Reading the interface between a minibinder and cytochrome c6

We start with an 82-residue minibinder built from four helices. Its target is cytochrome c6, and how it sits there is uncertain, because the prediction does not settle on a placement. Nothing here has been measured: the structures and the effects on binding all come from computation.

Here is the target: MRMLKALLSLFMVLLISGCGEEAVEGRWYAQAQVNRGKQVFVENCAECHGRSAQGAFNWRSPLDDGAYPPPPLNGSAHAWHHSFDTLMRTIDKGGIPVGGQMPAFEDKLSEGEKEAAIAYFQSQWDDRIYKAWLDRGGR

And here is the starting binder: NELLRRLIRDFLKDDGLSEEQFQDTFQKVQLFQQIREHQRQQQQQARQQGNPNPIIYTIEDPEKIFPEDDKYVWDIIIAILM

Backbone model:
């Protein structure tokens, strides 16, 4: 009787631990991914895109050499027009090979780290923008 | 431009495009690059005339130029803009 109660209690604790990856309500990502993504984003992306993914100050204007300043990723620009797969590919390949300025991250960041970085900047999308992203087939 | 063609072909190598799909994508990316160069020239001209930060329409709305279902064009354009 006592050993069976102890086993059931241990089983319940293990089940609760497995629920720690539950998605944020209405979102694809878990809060743990957002938290990890903030670190990934600050270390790898924020120098160009800003710590709050707000983009370069004058992002709407091309630079003298024709390059484009890094745009916002916080939902205030066009990032929400593009699917998760397109966003992942953009992080993977960057833009330099095709005339952009963003470096490739496929050899620096794991799949989970790239996903976490997206979770971080998407966490700053208000619910209207996120729903519009879903309605366009973003996920 | 043969260099641009090779770069785009490498960028899309795993997508399994037919040659027709590739040529269509390549032509649209060339058009985008021509528009970028034109906008760059307009900005430089405005700066020379004493306007250091002219408001020029950038290609921040590529869906106004290309259909939303042009996934491969979109993948390249976003890579260029980001």
């Amino acid at each position: 009787m006592r050993m069976l109660k102890a086993l059931l209690s241990l089983f319940m604790v293990l089940l609760i631990s497995g629920c720690g990856e539950e998605a944020v309500e209405g979102r694809w990502y878990a809060q743990a991914q957002v938290n990890r993504g903030k670190q990934v984003f600050v270390e790898n992306c924020a120098e160009c895109h800003g710590r709050s993914a707000q983009g370069a100050f004058n992002w709407r204007s091309p630079l003298d050499d024709g390059a484009y300043p890094p745009p916002p990723l916080n939902g205030s620009a066009h990032a929400w027009h593009h699917s998760f797969d397109t966003l992942m590919r953009t992080i993977d390949k960057g833009g330099i090979p095709v005339g952009g300025q963003m470096p490739a991250f496929e050899d620096k960041l794991s799949e989970g780290e790239k996903e976490a970085a997206i979770a971080y900047f998407q966490s700053q999308w208000d619910d209207r923008i996120y729903k519009a992203w879903l309605d366009r087939g973003g996920r | 431009n043969e260099l641009l063609r090779r770069l785009i072909r490498d960028f899309l190598k795993d997508d399994g495009l037919s040659e027709e799909q590739f040529q269509d994508t390549f032509q649209k990316v060339q058009l985008f690059q021509q528009i970028r160069e034109h906008q760059r020239q307009q900005q430089q001209q405005a700066r020379q005339q004493g306007n250091p930060n002219p408001i020029i329409y950038t290609i921040e709305d590529p869906e106004k130029i290309f259909p939303e279902d042009d996934k491969y064009v979109w993948d390249i354009i976003i890579a260029i803009l980001m």

Each trial edits the best design so far, which we call the reference, and is compared with it.

Trial 1 pairs L12V in the binder's first helix with A79I in its fourth. Neither original residue has contacts we can trust. Taken together, the edits appear to disfavor binding in the prediction, so we leave them behind. The placement is still uncertain. Both new side chains branch close to the backbone, which can strain a helix, but no contacts explain the result.

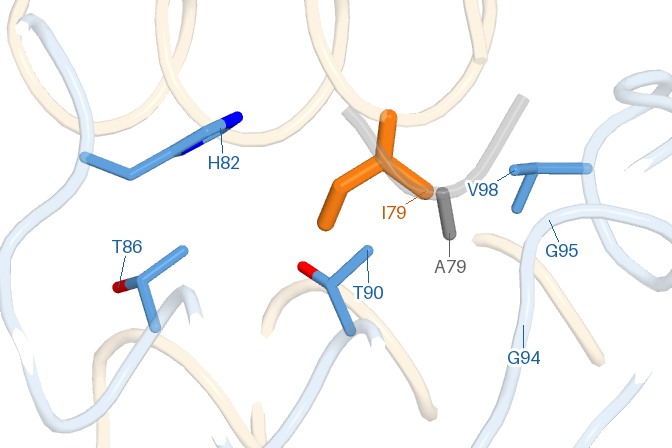
A79I near target H82, T86, T90 and V98, with the old side chain gray, the new one orange and target residues blue. Each close-up shows one of several predicted models, with close polar atoms joined by dashes; the text follows the consensus of the predictions, so the two can differ.

Trial 2 is E60R, reversing a charge in the third helix, where the glutamate has no established partner. The edit has a roughly neutral influence on predicted binding, and the reference stands. With neither version reliably placed, we learn little about which charge belongs here.

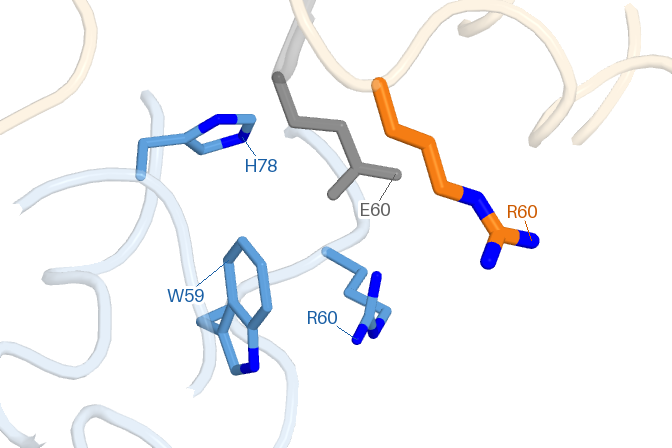
E60R beside target W59, R60 and H78.

Trial 3 combines Q44N in the second helix with A79V in the fourth, again without dependable starting contacts. With these edits, the computed affinity falls, and we keep neither. The variant finds no clear seat. Both trials that enlarge binder A79 fare worse, perhaps because alanine suits that helix, but each includes another edit.

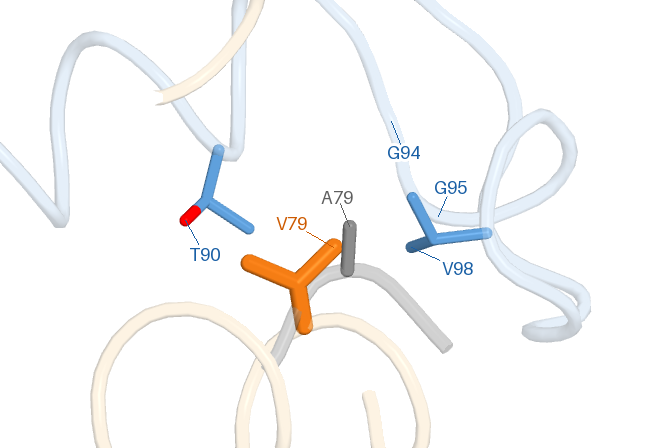
A79V beside target T90, G94, G95 and V98.

Trial 4 makes R47Q in the second helix and E60D in the third, removing a positive charge and shortening an acid whose partners are unknown. Introducing them is expected to leave binding about where it was. The placement remains unresolved, and the starting design is still our reference.

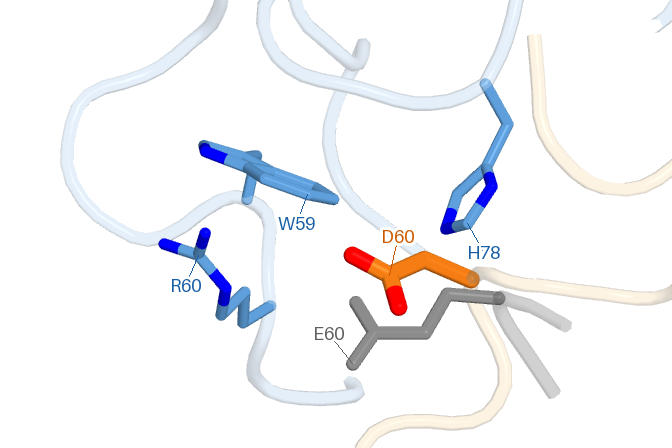
E60D beside target W59, R60 and H78.

Trial 5 brings Q39N to the second helix and I78D to the fourth. We cannot say what the glutamine or isoleucine touches. The sequence containing both is predicted to bind far more tightly, and it becomes the reference. Now we have a defined interface. Binder N39 rests against target P62 and hydrogen-bonds to target Y68, while binder D78 meets target H78 and H82, hydrogen-bonding to the latter. A short acid plausibly suits these histidines better than a hydrocarbon does, though we cannot divide the credit between the edits.

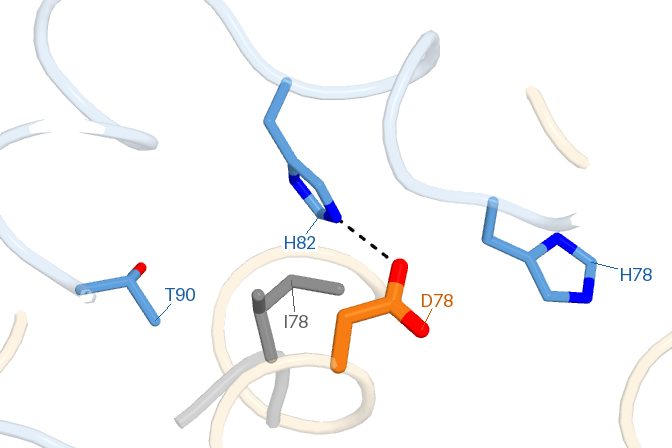
I78D beside target H78, H82 and T90.

Trial 6 joins I59L with W74N. Binder I59, in the third helix, lies against target W59, R60 and Y68 and shares a backbone hydrogen bond with that arginine. Binder W74, in the fourth, leans on target H78. The result is predicted to be a far poorer binder than the reference. Its placement becomes unreliable. Either the isoleucine's shape or the tryptophan's broad ring may be needed, or both.

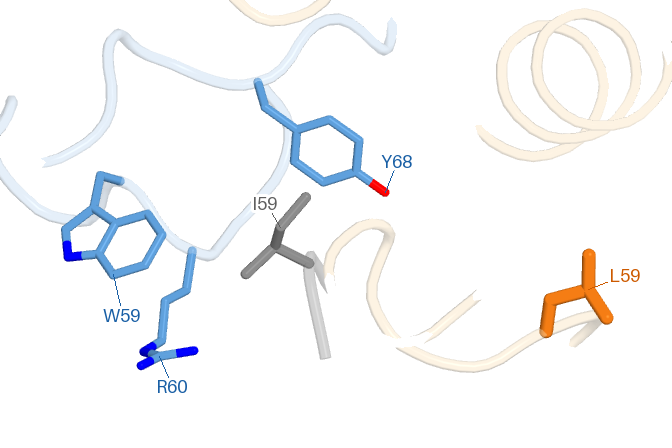
I59L laid onto the earlier design's pose, with target W59, R60 and Y68.

Trial 7 is E60W. In the current reference, binder E60 forms a salt bridge with target R60. Taken on its own, the edit appears to strongly disfavor modelled binding. The binder no longer settles into place, probably because a bulky neutral ring cannot replace an acid opposite an arginine.

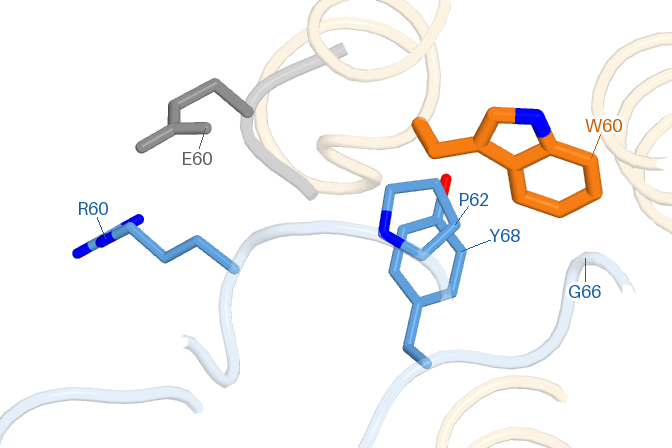
E60W laid onto the earlier design's pose, with target R60, P62, G66 and Y68.

Trial 8 combines E60D and W74N, altering the binder's partners for target R60 and H78. In the prediction, this pair within the binding region heavily disfavors binding. Binder D60 keeps the salt bridge, but N74 only grazes target H82. The second helix also rearranges its contacts, with binder F32 and R36 leaving target Y68. W74N is common to this setback and trial 6, which makes it a suspect, although it is not tested alone.

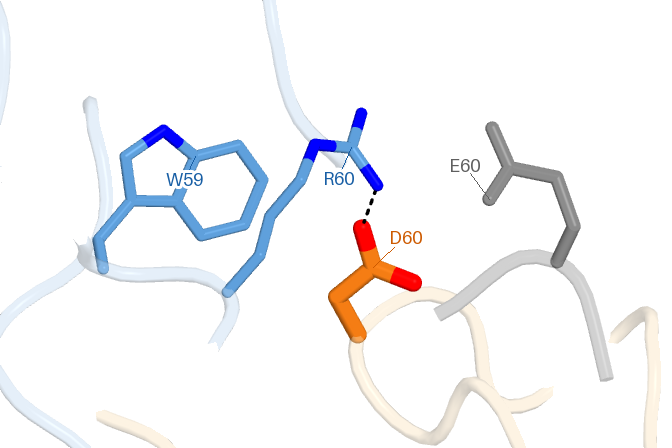
E60D with target W59 and R60, the old binder laid onto the new pose.

Trial 9 is L81E, in the fourth helix, where the leucine sits against target Y68. With this edit, the predicted affinity falls steeply. No dependable placement survives. The likely reason is that the tyrosine ring favors a nonpolar neighbor, and a glutamate there would give up water for little in return.

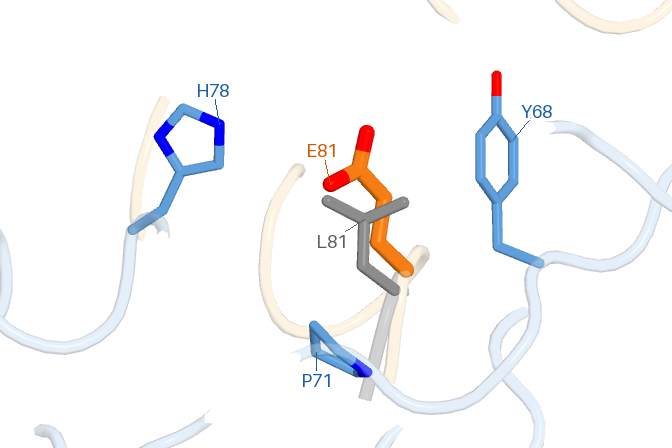
L81E beside target Y68, P71 and H78.

Trial 10 is I35W, enlarging a second-helix residue that just brushes target Y68. Introducing it is expected to lower binding greatly. Again the complex loses definition. A light contact need not mean spare room, and tryptophan may crowd either the target or the binder's own helices.

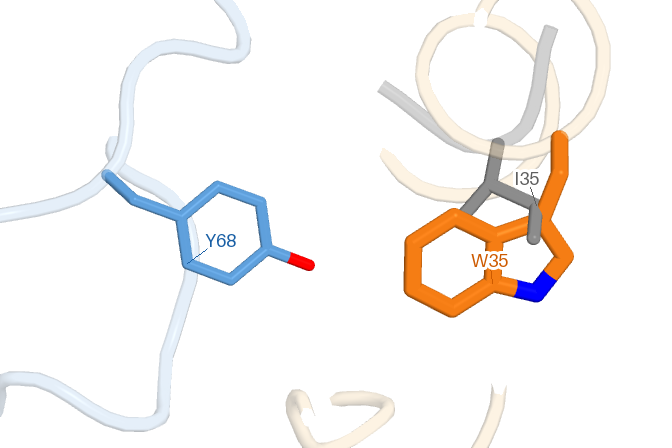
I35W beside target Y68.

Trial 11 makes M82V at the binder's tail, where methionine touches target P71 and L73. The sequence containing it is predicted to bind more loosely, so methionine stays. Valine keeps target P71 and gains a backbone hydrogen bond with target M102, but gives up target L73. Binder I76 and I80 also lose their hold on target V98 and G100. The longer, more flexible side chain seems to fit this surface better.

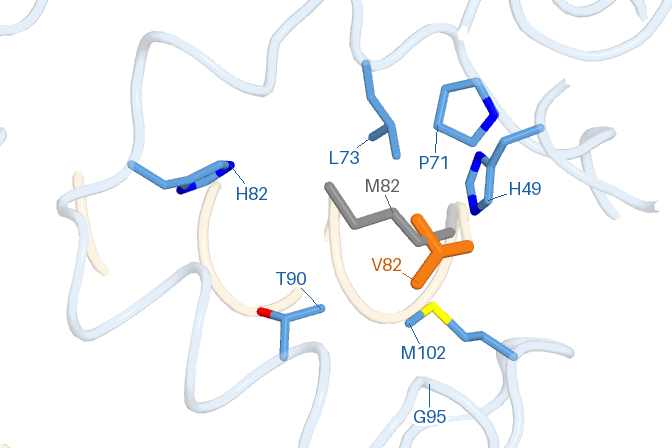
M82V among target H49, P71, L73, H82 and M102.

Trial 12 is Q43L, in the second helix. The glutamine hydrogen-bonds to the backbone of target P62 and L63 and touches target D64. By the prediction, this is likely a better binder than the reference, and we carry it forward. Leucine gives up those bonds and nestles against target P62, while binder I80 picks up target G99. Covering the nonpolar proline ring may be worth more than hydrogen bonds that water could also supply.

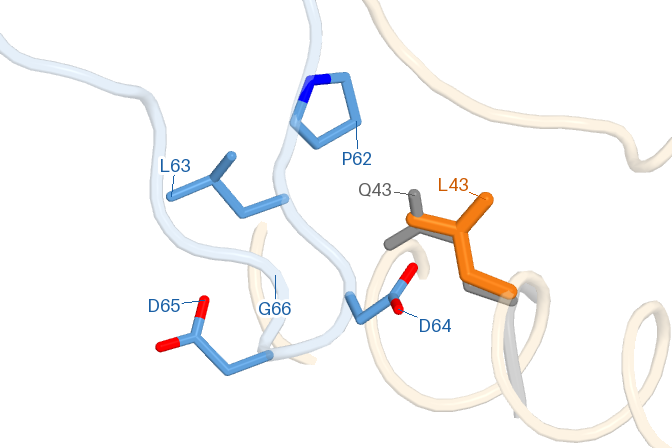
Q43L along the target loop from P62 to G66.

Trial 13 is D78N. Binder D78 now hydrogen-bonds to both target H78 and H82, and the edit keeps its size while removing its charge. On its own, this change appears to weaken computed binding, and we keep the aspartate. Asparagine still touches target H82 but makes neither bond. That suggests the histidines favor the carboxylate itself, beyond simply a small polar group.

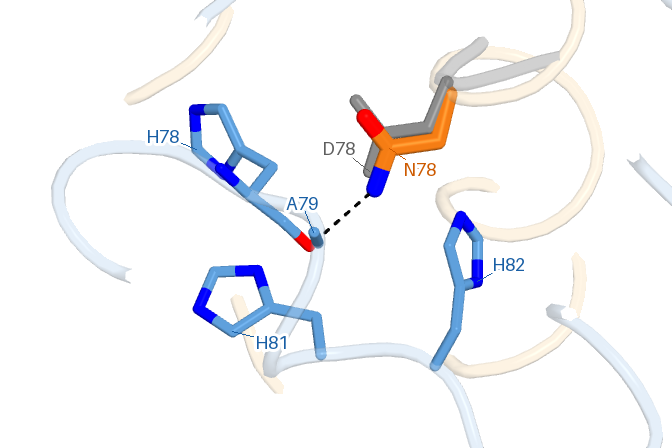
D78N beside target H78, A79, H81 and H82.

Trial 14 is L7Y, in the first helix, where leucine contacts target P97. This edit within the binding region is predicted to favor binding, and it joins the reference. Tyrosine lies against target V98 and hydrogen-bonds to the backbone of target G94. Nearby, binder D10 and D15 gain salt bridges to target K93 and R89, and binder F11 reaches target T86. A ring tipped with a hydroxyl can both pack and bond, which may seat this whole stretch better.

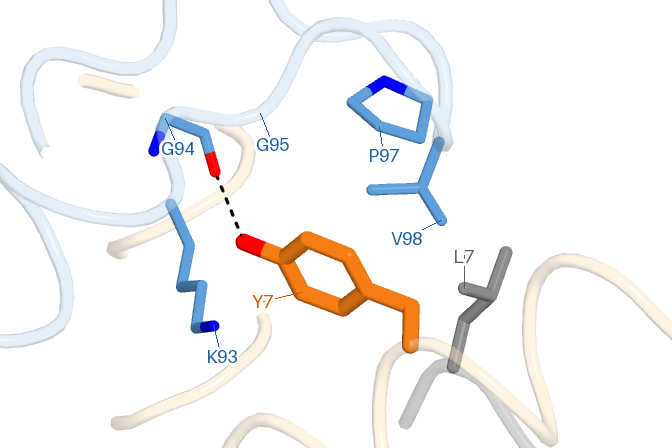
L7Y beside target K93, G94, G95, P97 and V98.

Trial 15 pairs Y7T with E63L. Binder Y7 engages target G94 and V98, and binder E63, in the third helix, hydrogen-bonds to target H78. With both replaced, the modelled affinity drops sharply, and the reference holds. Threonine touches target P97 and leucine stays against target H78, but both hydrogen bonds vanish, as does the bridge from binder D10 to target K93. Either edit could account for the drop.

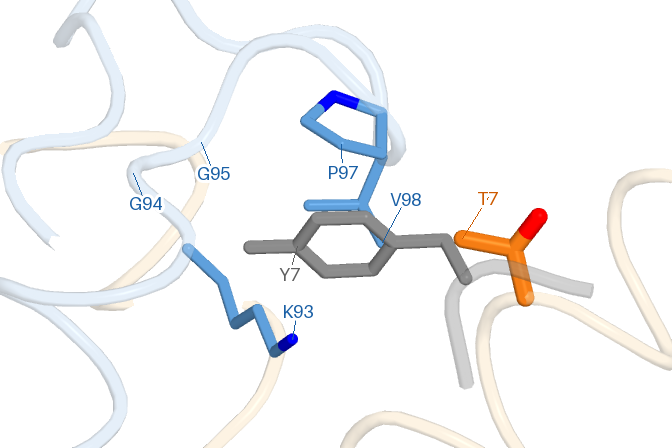
Y7T beside target K93, G94, G95, P97 and V98.

Trial 16 makes Q33F and R47L in the second helix. Binder Q33 hydrogen-bonds to the backbone of target V98, and binder R47 forms a salt bridge with target D64. Introducing the pair is predicted to lower binding, so neither is kept. Phenylalanine rests on target V98 without the bond, and leucine finds no lasting partner. The added packing apparently fails to repay the lost polar contacts, though the two effects cannot be separated.

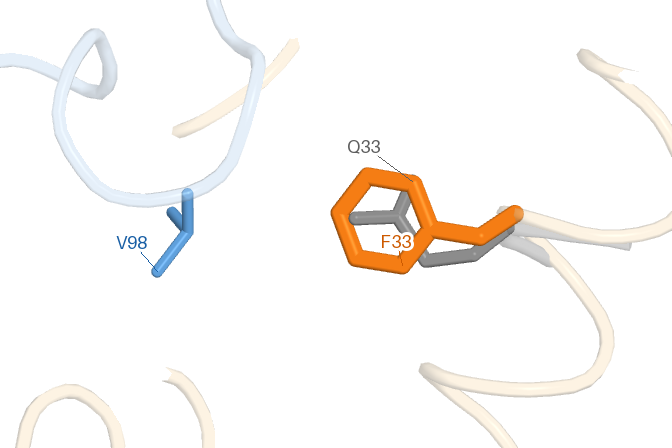
Q33F beside target V98.

The best design overall carries L7Y, Q39N, Q43L and I78D. It has a well-defined modelled interface and is predicted to bind far better than the start.

Here is its sequence: NELLRRYIRDFLKDDGLSEEQFQDTFQKVQLFQQIREHNRQQLQQARQQGNPNPIIYTIEDPEKIFPEDDKYVWDIIDAILM

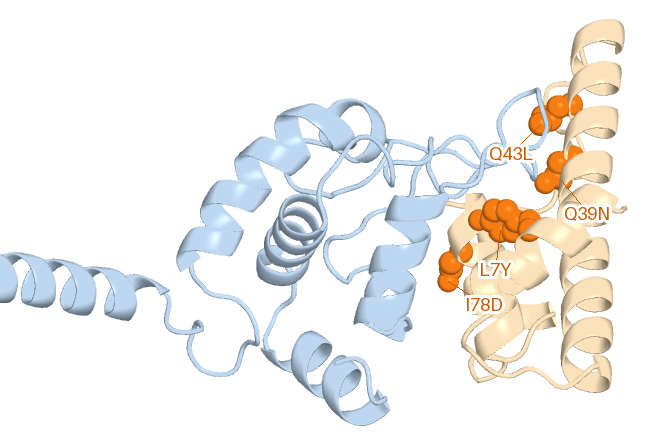
The whole final complex, with the target pale blue, the binder pale orange and the side chains that differ from the start as orange spheres.

So what does this target want? The predictions favor an aspartate at binder position 78, facing target H78 and H82, and an acid at binder position 60, facing target R60. Around target P62 and Y68, they favor leucines at binder positions 43 and 81, accompanied by binder N39 and I59, whose individual worth is less certain. They favor tyrosine at binder position 7, against target G94 and V98, with nearby acids meeting target R89 and K93, and a flexible methionine at the binder's tail.

They argue against tryptophan at binder positions 35 and 60, an acid at 81, a neutral amide at 78 and valine at 82. More tentatively, because those edits come in pairs, they argue against shrinking binder W74 or making binder Q33, R47 and E63 nonpolar. In short, the predictions favor well-fitted nonpolar side chains on the target's proline and tyrosine rings, and matching polar partners for its histidines and charges.